Engineer: How does an antibody grip a surface where exposed leucines and aromatic rings lie among acidic and basic side chains? That is the problem at this site on pullulanase from Bacillales.

The target sequence is: MEITGHSVEYLEDPFGLLKGERFEFLLDISVDEEDELYSELGTGLRIILSVEDGQQKIVQYNFFEKESGKVLDFELEEDEEEMVLQYCKNNADA

The starting antibody Fv is: VH: QVQLQQSGPRLVRPSQTLSLTCAISGDSISSSGFAGSWIRQSPSRGLEWLGRTYYKSSWYNDYAVSVKSRITVNPDTSRNQFTLQLNSVTPEDTALYYCARDPDPYIIGLLYYWGQGTLVTVSS VL: QSALTQPASVSGSPGQSITISCTGTSSDIGRFDNVSWYQQHPDKAPKVLLYDVSDRASGVSSRFSGSKSGNTASLTISGLQAEDQADYHCSSVDSINLAVFGGGTKLTVL

Predicted structure:
């Protein structure tokens, strides 16, 4: 699984209710055609990143089909989650 | 202080539409970042999330699979409120209905502010 | 049938610690950290205690703590008090990003 691009949005907390800061990443995903994640319509990965006291974590994610926006019920493997987290950490300067 | 005040009829006949209103004070629902949910509670089913409306560049909805064919949740920005409509009700829809304010539209499942509850009985 | 499994009841004595479990699957609790806990006294609306597994809502006592291991989230109440007698509900997000609740747990303080 390879990340080929992204967009990022800082999520406002207008009531000050939630600890830390949060970002929504929409990642462009490239995988081999034999992978279950492969779609001719394109595969994306939505990430909600939480940043609290200098610590970042993924609190929610979902794969989606880019053309349709359809949520895809797939799970990140542990090594994929680590790679995605590092990517988001390096790109969280909105 | 964000407060939610519910209103609507307490008795609805079978096959009719259940309609409830949740009025918000302490903020405006017309701003970006609003999300409002409806939940019901009965002795047999416990708490059951029904659906929400939320703003993310435009208005969207999420609905529980169990009610998706019968439910509509709409914002009313001019009255600073959001509504529940549940069509074709049966006695199994008898429950205590709550509205709630999600803290933002990007994360589902956190219900931070709750209305006072409205007991709706569906009976002939 | 609730999507998440909680014990129907738990009891404890004043001053004790108790734990309430909330068990889902690898597709909800095992996948995401969107676990919330709510306290509900009789004839009152639920009130959020914890969100994101372990973060306390504003004004919630540090006697309430949360954790998660595998597919099970836990709410721990230390220094049990009479006012803690209530129903407790967990919630999470399912595999298609919709909110789900547990069946609820009645806590009795003896």
């Amino acid at each position: 699984m390879e990340i080929t691009g992204h967009s990022v949005e800082y999520l406002e907390d207008p009531f000050g209710l939630l600890k830390g800061e949060r970002f929504e990443f929409l990642l462009d995903i490239s995988v081999d055609e034999e992978d279950e994640l492969y779609s001719e319509l394109g595969t994306g990965l939505r990430i909600i990143l939480s940043v609290e006291d200098g610590q970042q974590k993924i609190v929610q994610y979902n794969f989606f089909e880019k053309e349709s926006g359809k949520v895809l019920d797939f799970e990140l493997e542990e090594d994929e989650e680590e790679m995605v987290l590092q990517y988001c950490k390096n790109n969280a300067d909105a | 202080q964000v407060q939610l005040q519910q209103s609507g009829p307490r008795l609805v006949r079978p096959s009719q539409t259940l309609s409830l209103t949740c009025a918000i004070s302490g903020d405006s629902i017309s701003s970006s970042g609003f999300a409002g949910s409806w939940i019901r509670q009965s002795p047999s089913r416990g708490l059951e999330w029904l659906g929400r409306t939320y703003y993310k560049s435009s208005w969207y909805n999420d609905y529980a699979v169990s009610v998706k064919s019968r439910i509509t949740v709409n914002p009313d920005t001019s009255r600073n409120q959001f509504t529940l409509q549940l069509n074709s009700v049966t006695p199994e829809d008898t429950a205590l209905y709550y509205c709630a304010r999600d803290p933002d539209p990007y994360i589902i499942g956190l219900l931070y502010y709750w209305g006072q509850g409205t007991l709706v009985t569906v009976s002939s | 049938q609730s999507a998440l499994t909680q014990p129907a009841s738990v009891s404890g004595s004043p001053g004790q610690s108790i734990t309430i479990s909330c068990t889902g699957t690898s597709s909800d609790i095992g996948r995401f950290d969107n676990v919330s806990w709510y306290q509900q006294h009789p004839d009152k609306a639920p009130k959020v205690l914890l969100y994101d597994v372990s973060d306390r809502a504003s004004g919630v006592s540090s006697r309430f703590s949360g954790s998660k291991s595998g597919n099970t989230a836990s709410l721990t109440i230390s220094g049990l008090q009479a006012e803690d007698q209530a129903d407790y509900h967990c919630s999470s997000v399912d595999s298609i990003n919709l909110a789900v609740f547990g069946g609820g747990t009645k806590l009795t303080v003896l």

Analyst: It has to cover the oily patches while finding partners for the polar groups it takes out of water. All structures and binding effects here are computed, not measured. I mark antibody residues as heavy or light, numbered sequentially along each chain.

Engineer: How would you describe the impact of light Y51L on binding?

Analyst: Positive, by prediction. The framework tyrosine rests against target L18 and hydrogen-bonds to the backbone of target K19, whereas leucine only grazes target L17 and L18. The benefit may arise elsewhere: light S27 and R31 gain hydrogen bonds to target E75 and the F74 backbone, and a repulsion between light D55 and target E52 disappears. This mutant becomes the running best.

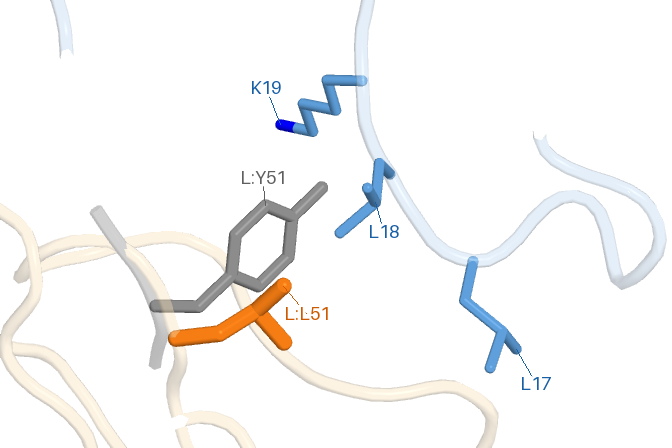
Light Y51L beside target L17, L18 and K19, with the old side chain gray, the new one orange and target residues blue. These views use one predicted model apiece and draw its polar contacts as dashes; some don't hold up in repeat predictions, and the text doesn't count them.

Engineer: Would the heavy Y106Q mutant bind less well than the running best?

Analyst: Yes, it is predicted to bind less well. Glutamine in this CDR-H3 position keeps the contact with target L11 and the backbone hydrogen bond to target R46. It gives up tyrosine's hydrogen bond to target E9 and its packing against target E24.

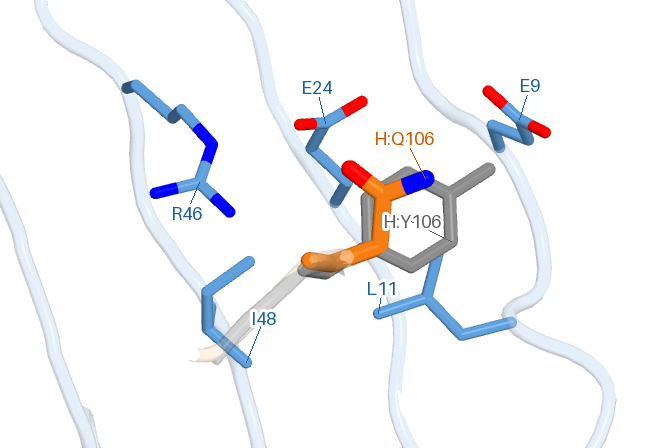
Heavy Y106Q with target E9, L11, E24 and R46.

Engineer: Tell me whether heavy R101I gains or loses affinity.

Analyst: It loses predicted affinity. Both side chains lie against target F15, and other heavy residues even add packing. However, light S27 and R31 lose their new hydrogen bonds, so the cost may be paid across the interface.

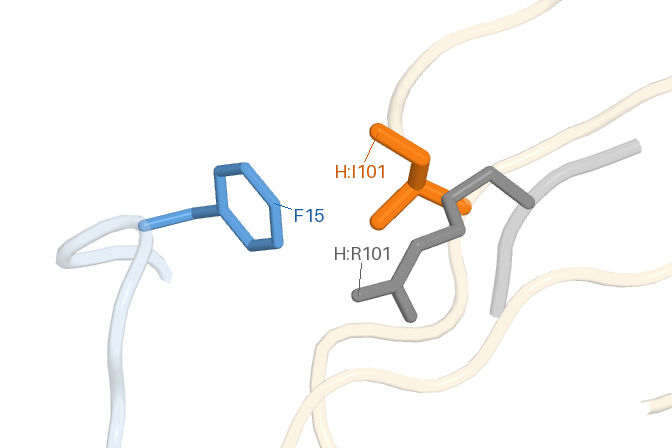
Heavy R101I beside target F15.

Engineer: Does binding survive heavy I107L + heavy L110S + light R31S + light S95K intact?

Analyst: No, predicted binding weakens greatly, and no reliable bound arrangement emerges. In the running best, heavy I107 touches target I48 and Q60, and heavy L110 skims target L18. Light R31 engages target Y61, F74 and E75, while light S95 hydrogen-bonds to target D73. With all four changed together, none can be singled out.

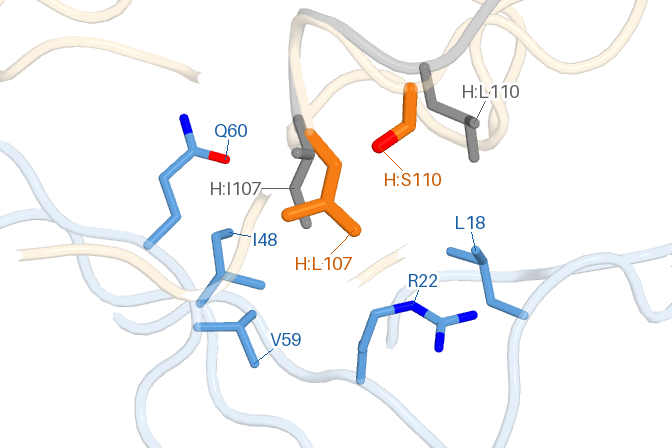
Heavy I107L + heavy L110S with target L18, I48 and Q60.

Engineer: What is the impact of heavy R101L + heavy Y106L + heavy I107F + light R31Y?

Analyst: Strongly negative in the prediction. The mutations replace three CDR-H3 side chains that reach target F15, E9 and I48, among others, and remove a positive charge beside target E75. The antibody cannot be placed with confidence, so its new contacts are unknown.

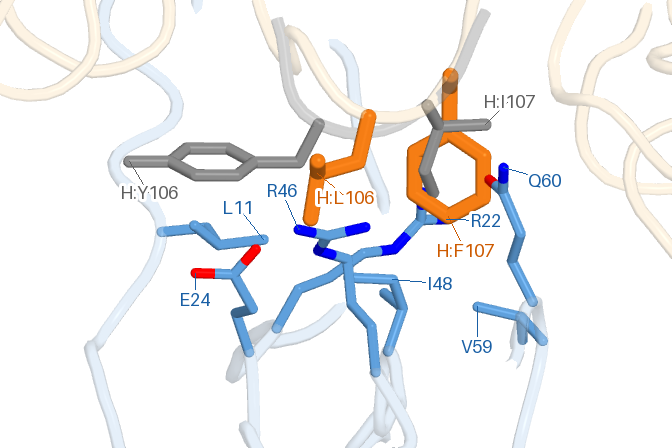
Heavy Y106L + heavy I107F with target L11, E24, I48 and Q60.

Engineer: Would heavy P103A + light D33N + light N34S + light L51Y bind less well than the running best?

Analyst: No, it is expected to bind better. In CDR-L1, light D33 hardly reaches target K57, but asparagine hydrogen-bonds to the backbone of target I58 and pairs main chain to main chain with target V59. Light N34S gives up a hydrogen bond to target Q60, and heavy P103A shifts packing from target L17 to L18. The restored light Y51 regains its contacts with target L18 and K19.

Satisfying the backbone of a target strand is a plausible benefit, though no mutation is isolated. All four carry forward into the running best.

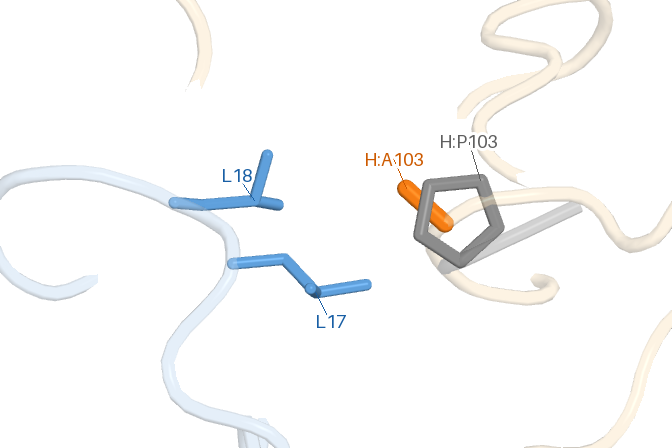
Heavy P103A beside target L17 and L18.

Engineer: Does light Y51H gain or lose affinity?

Analyst: It loses affinity, as modelled. Histidine keeps tyrosine's contacts with target L18 and K19 and adds a hydrogen bond to target R22. Light N33 stops packing against target V59, but the contacts do not clearly explain the loss.

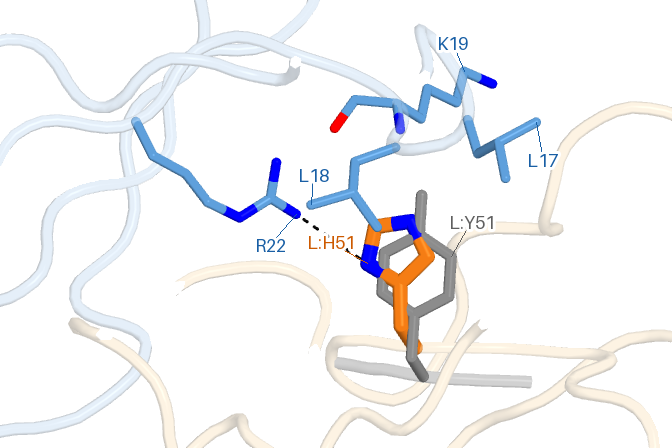
Light Y51H with target L18, K19 and R22.

Engineer: Does binding survive heavy Y106G intact?

Analyst: Yes, predicted binding is about the same. The side-chain contacts with target E9, L11 and E24 vanish, while the backbone bond to target R46 stays. Heavy D104 now covers target L11 and heavy I108 gains a backbone bond to target Q60, which may compensate in a way not seen with glutamine. The running best keeps tyrosine.

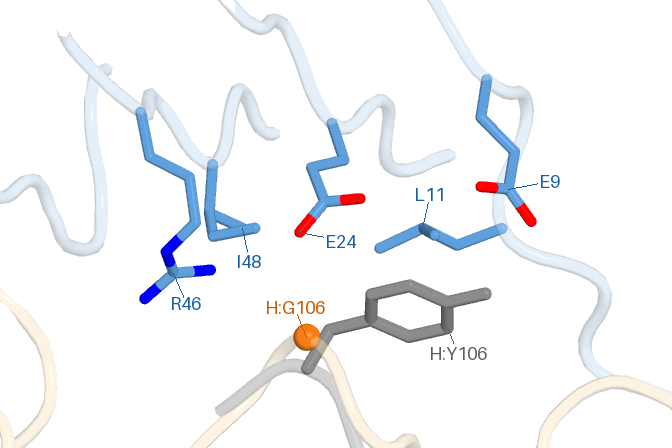
Heavy Y106G with target E9, L11, E24 and R46.

Engineer: How would you describe the impact of light S95R?

Analyst: Negligible, by prediction. This CDR-L3 serine already hydrogen-bonds to target D73, and arginine substitutes a salt bridge and some packing. Dehydrating and ordering a long charged side chain may cost as much as the pairing returns. The mutation is not kept.

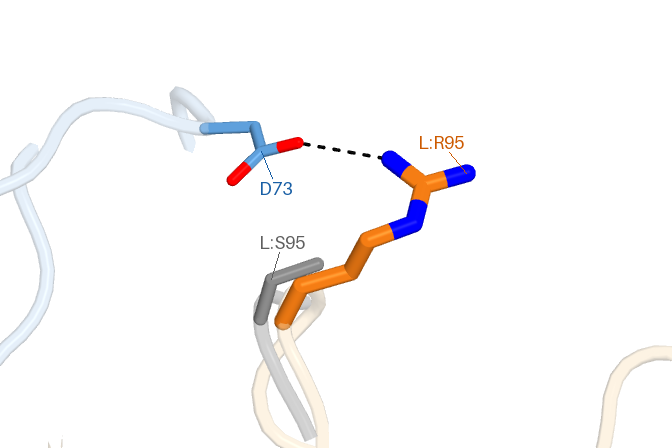
Light S95R beside target D73.

Engineer: Would heavy Y112M + light Y51F + light D55N + light I96L bind less well?

Analyst: Yes, computed binding is weaker. Heavy M112 and light F51 still meet the target's leucines, but the tyrosines' hydrogen bonds to the backbone of target L17 and K19 are gone. Light D55N turns a repulsion with target E52 into a hydrogen bond. Light I96L loses a faint touch on target V71, and light S95 lets go of target D73. The lost bonds may outweigh the new one.

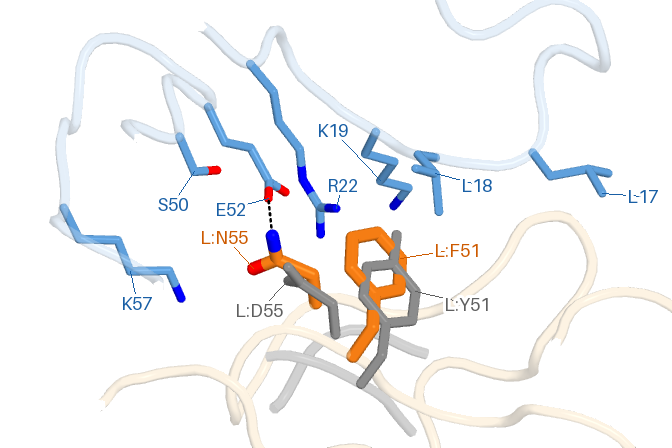
Light Y51F + light D55N with target L18, K19 and E52.

Engineer: Tell me whether heavy Y112V + light N33M + light S95I + light I96Y gains or loses affinity.

Analyst: It is predicted to lose affinity. The first three mutations offer packing but remove hydrogen bonds to the target's L17 backbone, I58 backbone and D73, respectively. Light Y96 sits more fully against target V71. Nonpolar contact seems a poor exchange for those bonds, though their separate worth is unknown.

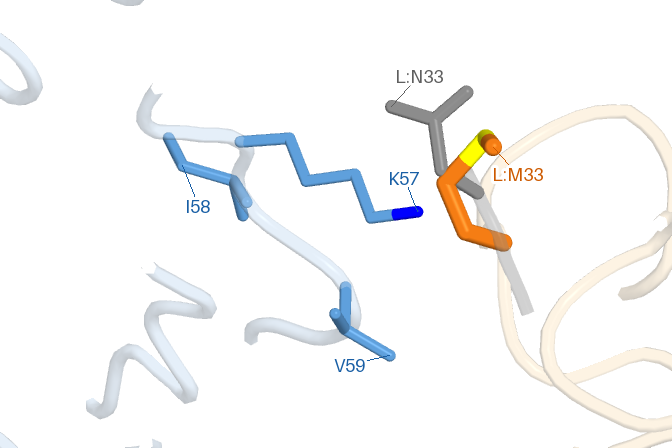
Light N33M with target K57, I58 and V59.

Engineer: Does binding survive light S26D + light N33G + light Y51F + light V93W?

Analyst: No, it weakens sharply in the prediction, leaving no trustworthy complex to inspect. Light S26D puts an acid near target E75, light N33G removes the amide beside target I58, and light Y51F removes the hydroxyl beside target K19. Light V93W adds bulk where valine meets target Q60. Any of these could contribute.

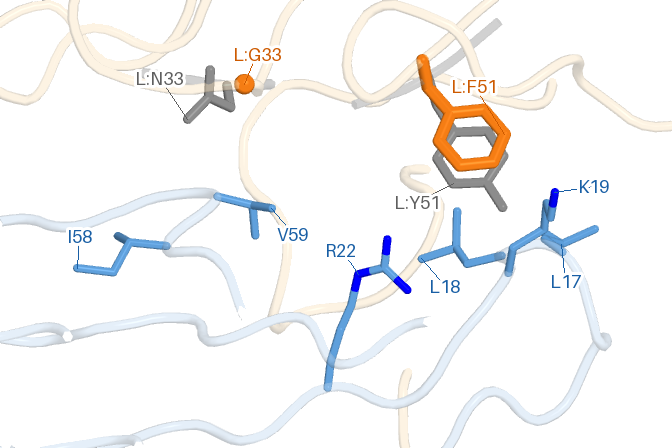
Light Y51F + light N33G with target L18, K19, I58 and V59.

Engineer: What impact does light S34Y have?

Analyst: Next to none is predicted. Tyrosine leans on target V59, which serine only brushes, but light N33 loses its own packing there. One contact appears to replace another, and the running best stands.

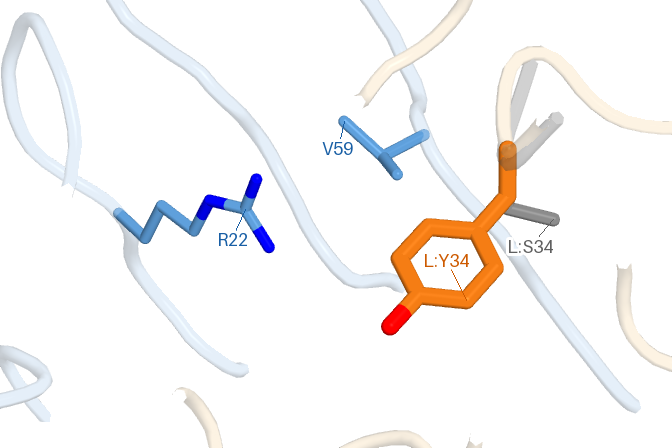
Light S34Y with target R22 and V59.

Engineer: Would light Y51E bind less well than the running best?

Analyst: Yes, far less well, as modelled. Glutamate loses both the packing on target L18 and the bond to the target K19 backbone, and scarcely reaches the basic target residues K19 and R22. Heavy V2 and A103 also come away from target F15 and L18. A carboxylate probably suits this oily patch poorly, despite the positive charges nearby.

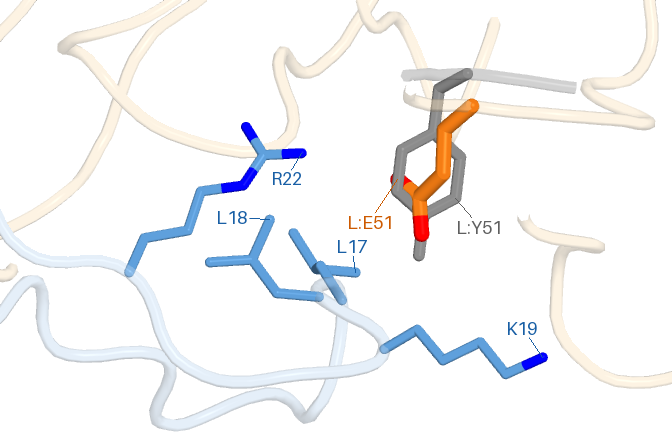
Light Y51E with target L18, K19 and R22.

Engineer: Does light F32I gain or lose affinity?

Analyst: Neither; predicted affinity is about unchanged. Phenylalanine covers target Q60 and Y61, and isoleucine only the latter. Light R31 loses its salt bridge to target D73, but new hydrogen bonds from light S26 to target E75 and heavy I108 to target Q60 may offset that. Phenylalanine stays.

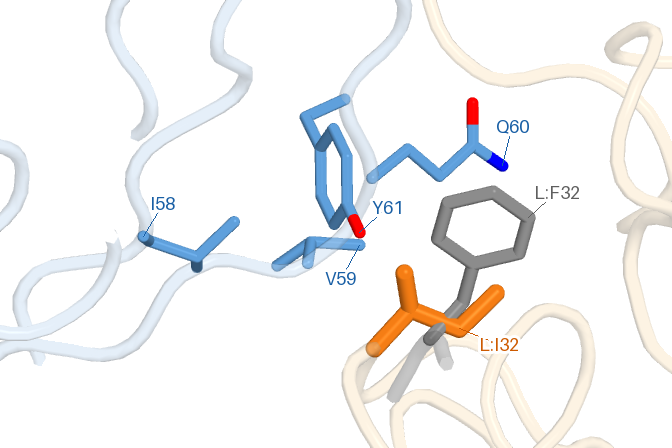
Light F32I with target Q60 and Y61.

Engineer: Does binding survive heavy Y106R intact?

Analyst: Yes, and it is predicted to improve. Arginine replaces the hydrogen bond to target E9 with a salt bridge, while keeping the packing on target L11 and E24 and the backbone bond to target R46. Heavy D104 and I108 gain the same contacts with target L11 and Q60 as in the glycine mutant. Since glycine only breaks even and neutral glutamine loses, a long, positive side chain is the likely advantage. This becomes the running best.

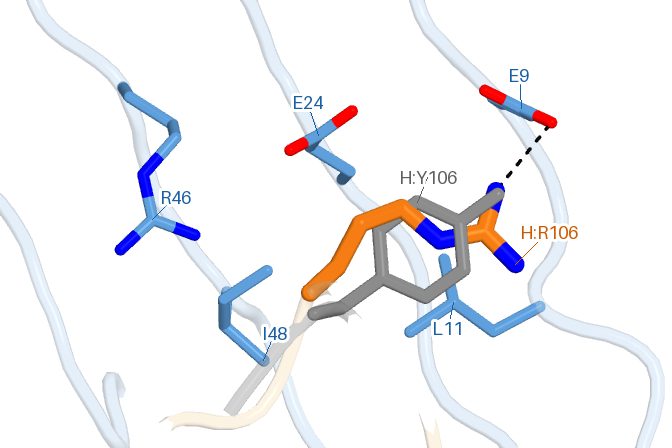
Heavy Y106R with target E9, L11, E24 and R46.

Engineer: Which design is best overall?

Analyst: That one, which differs from the start by heavy P103A + heavy Y106R + light D33N + light N34S. It is predicted to bind far better than the starting antibody, with a confidently modelled interface.

Its sequence is: VH: QVQLQQSGPRLVRPSQTLSLTCAISGDSISSSGFAGSWIRQSPSRGLEWLGRTYYKSSWYNDYAVSVKSRITVNPDTSRNQFTLQLNSVTPEDTALYYCARDADPRIIGLLYYWGQGTLVTVSS VL: QSALTQPASVSGSPGQSITISCTGTSSDIGRFNSVSWYQQHPDKAPKVLLYDVSDRASGVSSRFSGSKSGNTASLTISGLQAEDQADYHCSSVDSINLAVFGGGTKLTVL

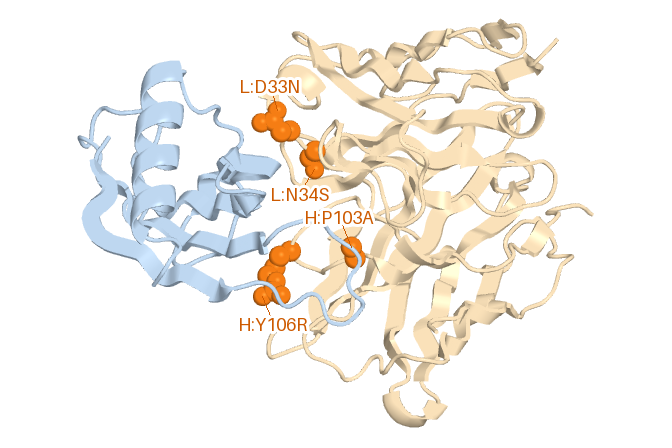
The whole final complex, with the target pale blue, the antibody pale orange and side chains that differ from the start as orange spheres.

Engineer: What does this target want from a binder?

Analyst: The predictions favor a long, positive side chain at heavy 106, reaching target E9 while lying across target L11. They also favor the combination of light N33, light S34 and heavy A103, in which the asparagine bonds to the target's backbone at I58 and V59.

The best design covers target L17 and L18 with heavy A103, Y112 and Y113 and light Y51. At light 51, tyrosine beats histidine and especially glutamate, yet leucine beats tyrosine in the starting antibody, so hydrophobic character may matter more than the hydrogen bond. Light R31 supplies positive charge to target D73 and E75, and light 95 serves target D73 about equally with serine or arginine. Light 32 accepts either phenylalanine or isoleucine against target Y61.

The predictions argue against an acid at light 51, glutamine at heavy 106, isoleucine at heavy 101, and trading several hydrogen bonds for nonpolar contact. Both mutants that replace heavy I107 and light R31 together fare very badly, so that pair is best left in place, although neither residue is tested alone.